User: How can a nanobody grip a site where an exposed aromatic ring sits among acidic and basic side chains? My target is the HTH-type transcriptional regulator SinR, from Eubacteriales.

Target: MTDISAAIGKRIRTFRNAQGISLEELSFKADLNAAHLGQIERGLRNPTIETLNRIATALDISFYELIGSVEEVPQKQPETNEIKRKIDAQLSSMTLDEQKDILRIIRIFRRRFDEENKKTD

Starting nanobody: EVQLVESGGGLVQPGGSLTLSCAASGSIFSLYPYAWYRQAPGKKRELVAGIRTDGDAQYMDSVKGRFTISRDNAKNSVYLQMNSLRAEDTAVYYCAAYRLVGRILLDYWGQGTLVTVSS

Modelled complex:
């Protein structure tokens, strides 16, 4: 009970803080009492699956993302989404041949990073 | 069609009071949470007050004790009573509603009503 509840509560707080929204705003969007959400975040209360789904929806993440590993919380940031949008816009103005060239370049970069990671194994 | 229409904005002196109203089209919106947000020029939009389906209300720290949110489910309306107004309360105030449909949170926004607090 407490170990899983504490891990989920910590993940909720981490996601909320990463998005820069208050406890009050998250609880409002999830249709929860703010004190109740606070207890969930501190691991003092076991949330139902329905409550977790409302919290995940309010955070704009999947249910699985919310209940996943607690070692590292993926950071959802507007900057990352904005960068992806800008990249997509550039690709949309390109011909298929240009897009193929970009994909080749991306693969070259990723291979270099993958090779660096293998060296540290 | 889902529409939220704000009213009640205007010019008011510091220390004064103002009541904002938000009329929602469609009876089902009386069953969902409503909120007032505000946005001052050059600042990001921020939650001012929210009211849940059970009538429980919550407020940002800077307005606690000065603002009161309420709802009238029979009139499909939400109100924000603003007392002891300060210059920093000057902003466009937006009414918002949230609706959970499956795993999607839909949000609905009004056009906004301007509140100016100045001498």

Advisor: It has to cover the ring while accommodating the charges nearby. All structures and binding effects here come from evaluating modelled interfaces, not from measurement. Numbering is sequential along each chain.

Initially, binder P33, A35, Q58 and Y98 surround that ring, target F28. Binder Y37 hydrogen-bonds to target E25, while binder Y98 and L105 rest against target K29. Each candidate is made from, and compared with, the best design so far, called the template.

User: Briefly, what does I51S do to binding?

Advisor: It has no predicted effect. Isoleucine and serine alike only graze target F28 from this CDR2 position, and the template stays.

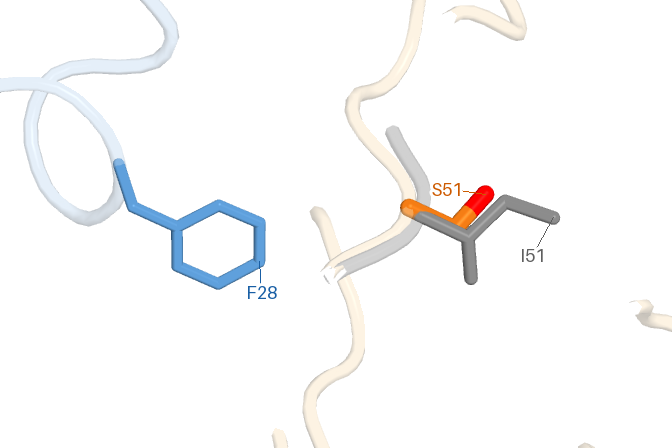
I51S beside target F28, with the old side chain gray, the new one orange and target residues blue. Only one of the repeated predictions is pictured each time, with dashes for its possible hydrogen bonds; a bond that most other predictions lack is treated as absent in the text.

User: Does R52T+Y98F help or hurt?

Advisor: It hurts predicted binding. In CDR2, R52 lies against target D31, L32 and N33 and hydrogen-bonds to the L32 backbone. In CDR3, Y98 covers target F28 and K29. Neither replacement is reliably placed, so the cause is unclear.

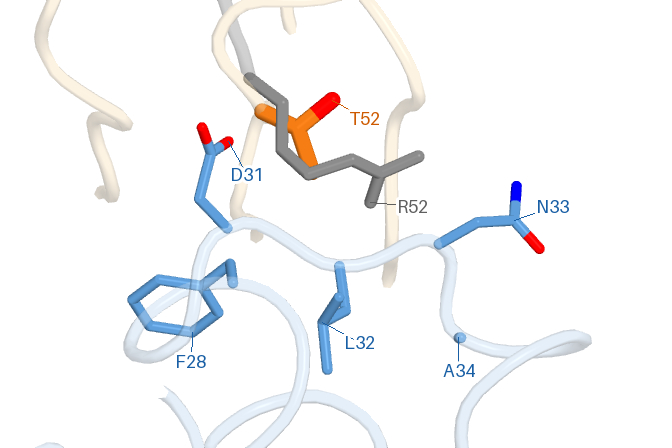
R52T near target D31, L32 and N33.

User: Does the P33I candidate outperform the template?

Advisor: No, they are predicted to perform alike. The CDR1 proline contacts target F28. Isoleucine is also nonpolar, but its placement is uncertain.

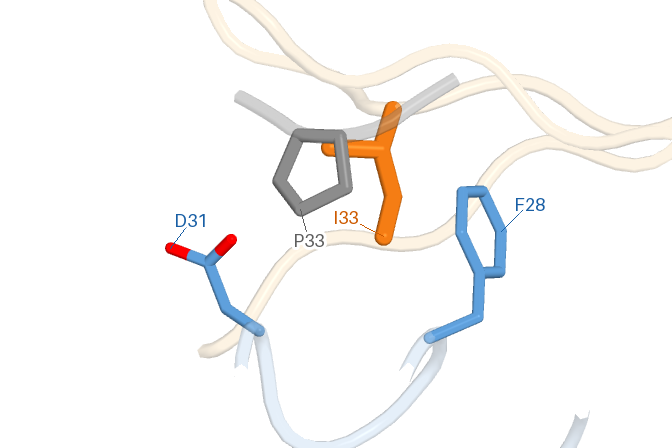
P33I with target F28 and D31.

User: Is Q58L a gain-of-affinity substitution?

Advisor: No, predicted affinity is about unchanged. In CDR2, Q58 touches target F28 and hydrogen-bonds to S27 and the E24 backbone. Leucine loses those bonds but lies against target E24 and F28, which may compensate.

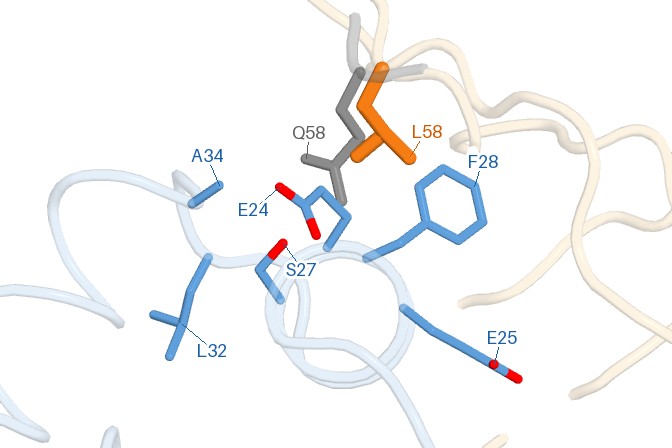
Q58L among target E24, S27 and F28.

User: Is the Q58I candidate a stronger binder?

Advisor: No, it is expected to bind about as well. Its geometry is unresolved, but isoleucine cannot make glutamine's side-chain hydrogen bonds, again suggesting they are dispensable.

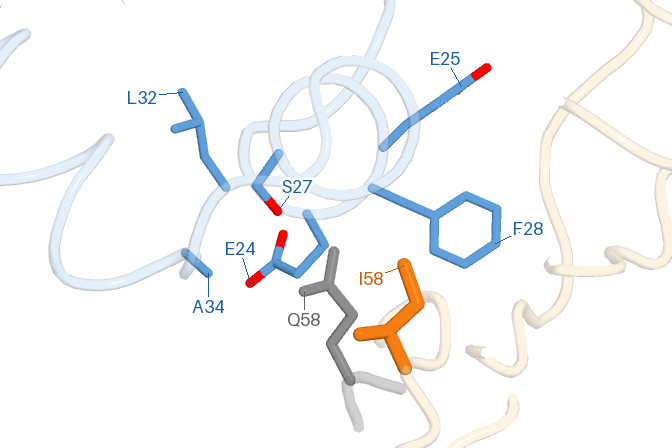
Q58I among target E24, S27 and F28.

User: Briefly, R52N and binding?

Advisor: No effect is predicted. The shorter asparagine hardly reaches target D31, L32 and N33. New hydrogen bonds, from the binder's T53 backbone to target D31 and from binder Q58 to the target's L32 backbone, may offset that.

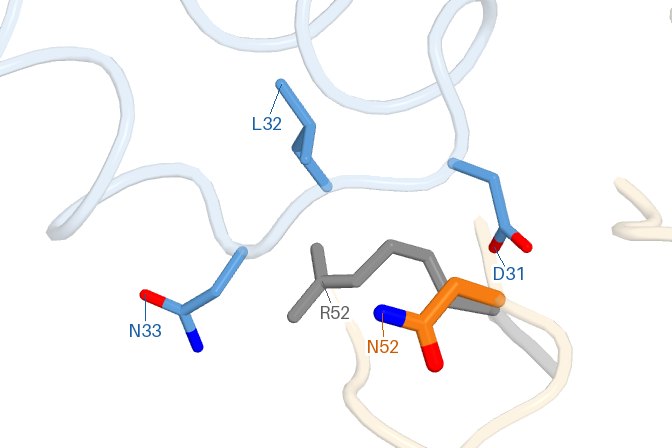
R52N near target D31, L32 and N33.

User: Does Y98F alone help or hurt?

Advisor: Neither, in the prediction. Phenylalanine keeps the contacts with target F28 and K29, so the hydroxyl appears unnecessary. The earlier pair's loss therefore probably reflects R52T or the combination.

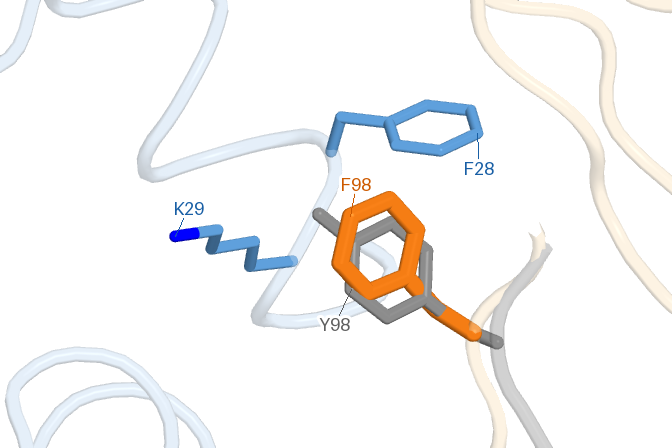
Y98F with target F28 and K29.

User: Does Y34D+G50T outperform the template?

Advisor: No, it is predicted to underperform. Y34 in CDR1 and G50 in CDR2 only brush target F28, and their replacements have no dependable placement. Losing an aromatic or crowding the glycine site could disturb the binder, but the effects cannot be separated.

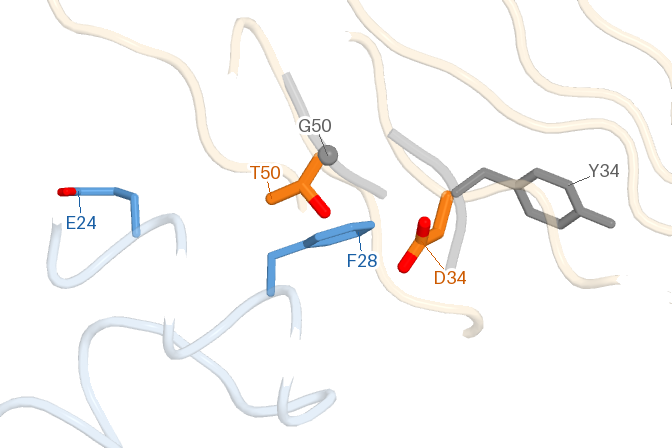
Y34D+G50T laid onto the template's pose, with target E24 and F28.

User: Is R52L a gain-of-affinity substitution?

Advisor: Yes, predicted affinity improves, and this becomes the template. Leucine gives up arginine's hydrogen bond and its contact with target N33, keeps D31 and L32, and reaches F28. Binder T53 also bonds to target D31, but it did so with I51S and R52N without benefit. Nonpolar contact with the ring is thus the likelier explanation.

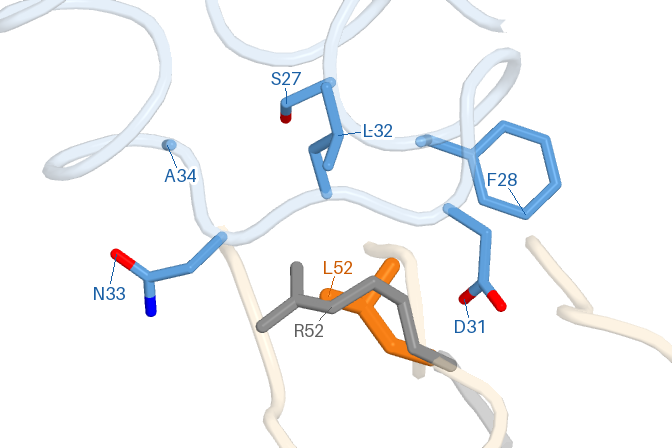
R52L with target F28, D31 and L32.

User: Is the G50I candidate a stronger binder?

Advisor: No, it is predicted to be far weaker. Glycine sits at the edge of target F28, and isoleucine cannot be placed confidently. Together with the candidate containing G50T, this suggests little room for a branched side chain.

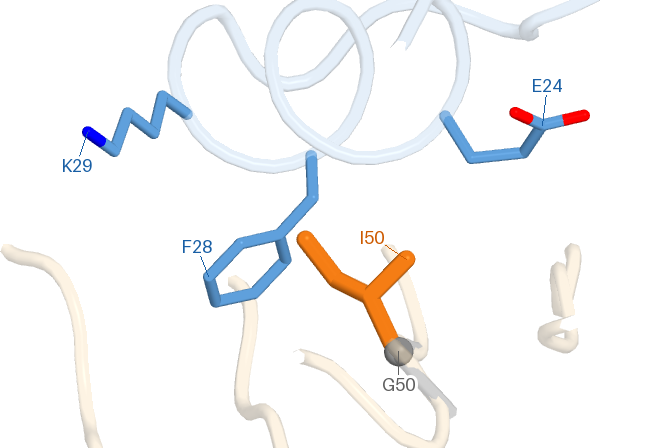
G50I laid onto the template's pose, with target E24, F28 and K29.

User: What does A35T+Y98T do to binding?

Advisor: It impairs predicted binding. A35 in CDR1 touches target F28, and binder Y98 spans F28 and K29. Threonine might crowd the first position or underfill the second, but the structure is uncertain and neither substitution is isolated.

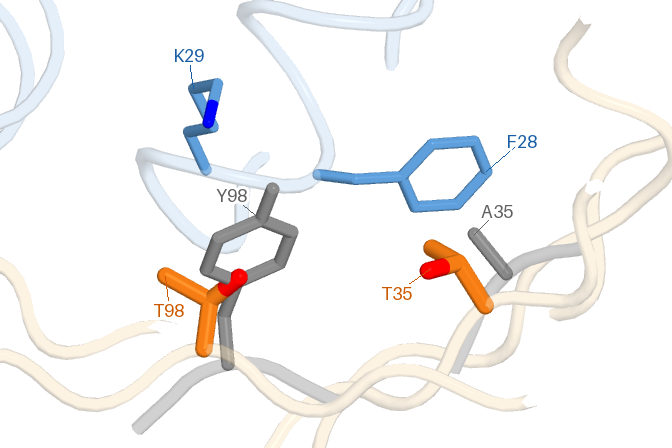
A35T+Y98T with target F28 and K29.

User: Does P33R+R103N help or hurt?

Advisor: It helps predicted binding, and both substitutions join the template. R33 keeps proline's contacts with target F28 and D31 and adds hydrogen bonds to the F28 and K29 backbone, whose carbonyls suit arginine's donors. In CDR3, R103 only skimmed target T57, whereas N103 hydrogen-bonds to target N53. Either or both could supply the gain.

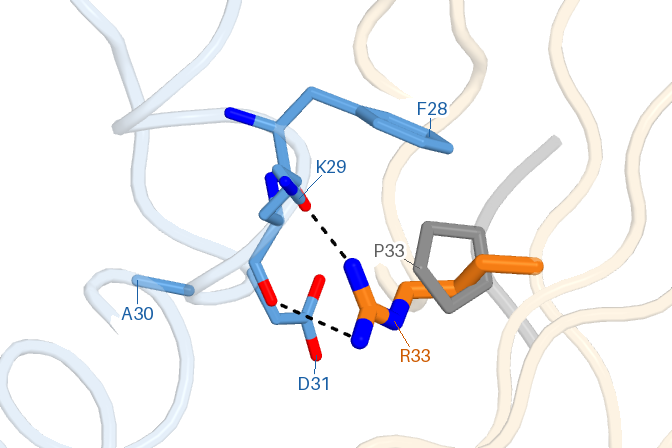
P33R with target F28, K29 and D31.

User: Does L105E outperform the template?

Advisor: No, it underperforms by a large predicted margin. This CDR3 leucine rests against target K29, which glutamate scarcely touches despite its opposite charge. Binder Y37 also loses its hydrogen bond to target E25. Covering the lysine's hydrocarbon stem may matter more than offering it a charge.

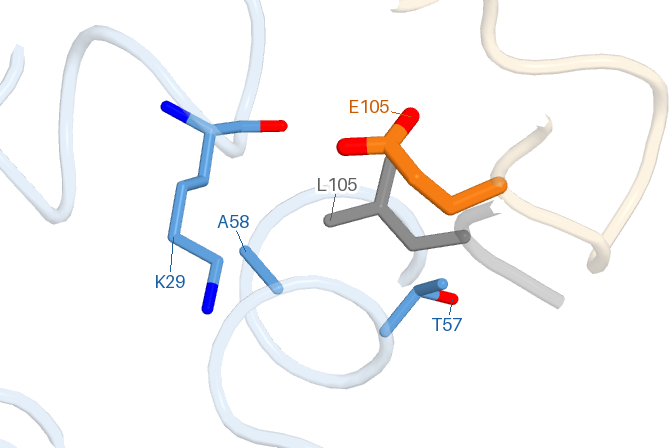
L105E near target K29, T57 and A58.

User: Does Y59K+N103K bring a gain in affinity?

Advisor: No, it greatly reduces predicted affinity. K103 loses asparagine's hydrogen bond to target N53 and merely grazes T57. Position 59 in CDR2 stays marginal to target E24, while binder Y37 and L47 lose packing against target E25 and E24, respectively. Both substitutions may contribute.

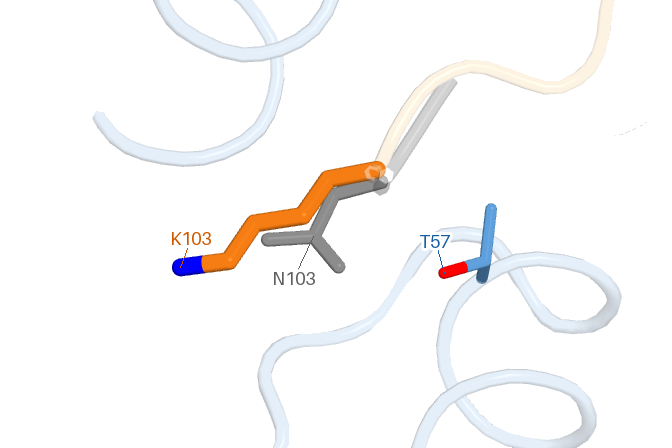
N103K near target T57.

User: Is the R33N+N103T candidate a stronger binder?

Advisor: No, it is computed to be much weaker. Binder N33 still touches target F28 and hydrogen-bonds to D31, but arginine's bonds to the target backbone disappear. T103 also loses the bond to target N53. Shorter reach may explain both losses, though their shares in the outcome are unknown.

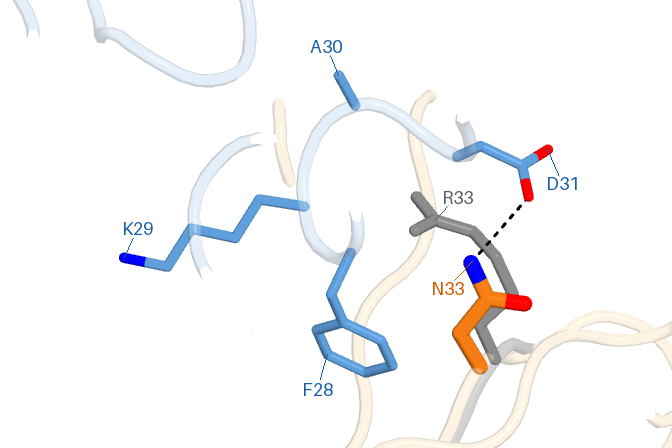
R33N with target F28, K29 and D31.

User: Briefly, L100R and binding?

Advisor: It improves predicted binding and enters the template. By this stage, L100 in CDR3 only brushes target T57. Arginine forms a salt bridge with target E50 and lies along R54, apparently outweighing repulsion from that neighboring positive charge.

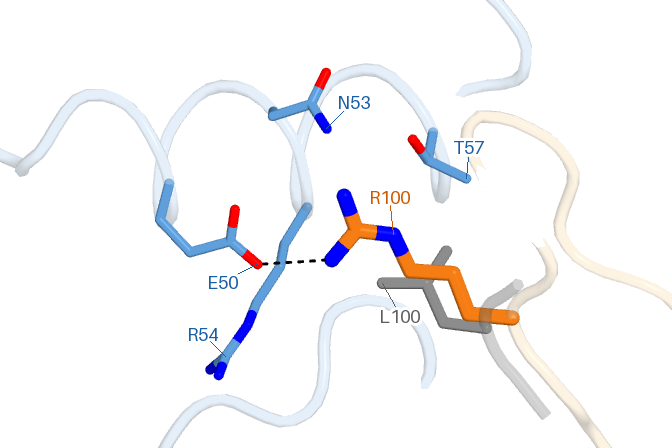
L100R with target E50, R54 and T57.

User: Does Y59K alone help or hurt?

Advisor: It hurts predicted binding, so the template stays. Either residue hardly meets target E24, but binder Y37 and L47 again lose packing against target E25 and E24. Tyrosine may support that framework patch indirectly.

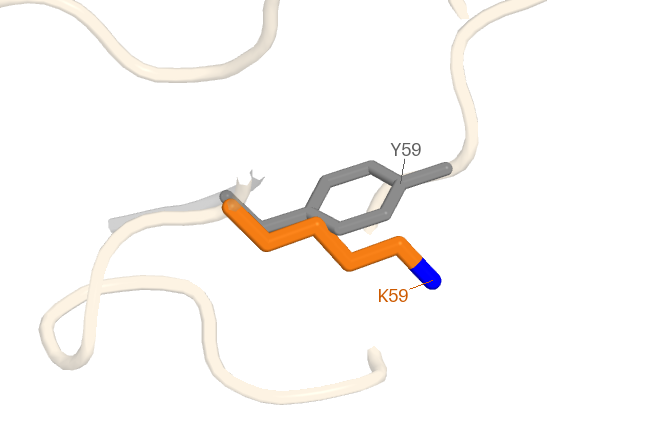
Y59K, with no target residue close enough to be drawn.

User: Which design comes out best, and what does this target want?

Advisor: The best carries P33R+R52L+L100R+R103N. Its predicted binding is far better than the starting nanobody's, with moderate confidence in the modelled interface.

Final nanobody: EVQLVESGGGLVQPGGSLTLSCAASGSIFSLYRYAWYRQAPGKKRELVAGILTDGDAQYMDSVKGRFTISRDNAKNSVYLQMNSLRAEDTAVYYCAAYRRVGNILLDYWGQGTLVTVSS

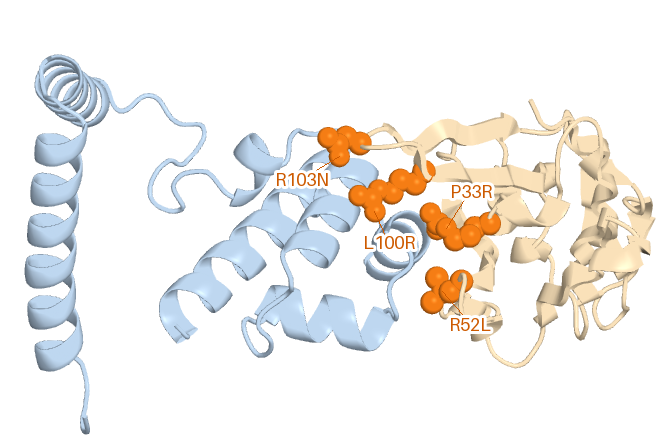
The final complex, with the target pale blue, the binder pale orange and the side chains of P33R+R52L+L100R+R103N as orange spheres.

The predictions favor nonpolar cover for target F28, supplied by binder A35, L47, L52 and an aromatic at 98, with L105 against target K29. Around that center, they favor polar groups that reach specific partners: R100 to target E50, Y37 to target E25 and, supported as a pair, R33 to the target's F28 and K29 backbone and N103 to target N53.

In the starting design, binder position 58 tolerates leucine or isoleucine, and 51 tolerates serine. The predictions favor keeping G50 and Y59 despite their scant target contact. They argue against bulk at 50, lysine at 59, glutamate at 105, threonines at both 35 and 98, and shortening 33 and 103 together.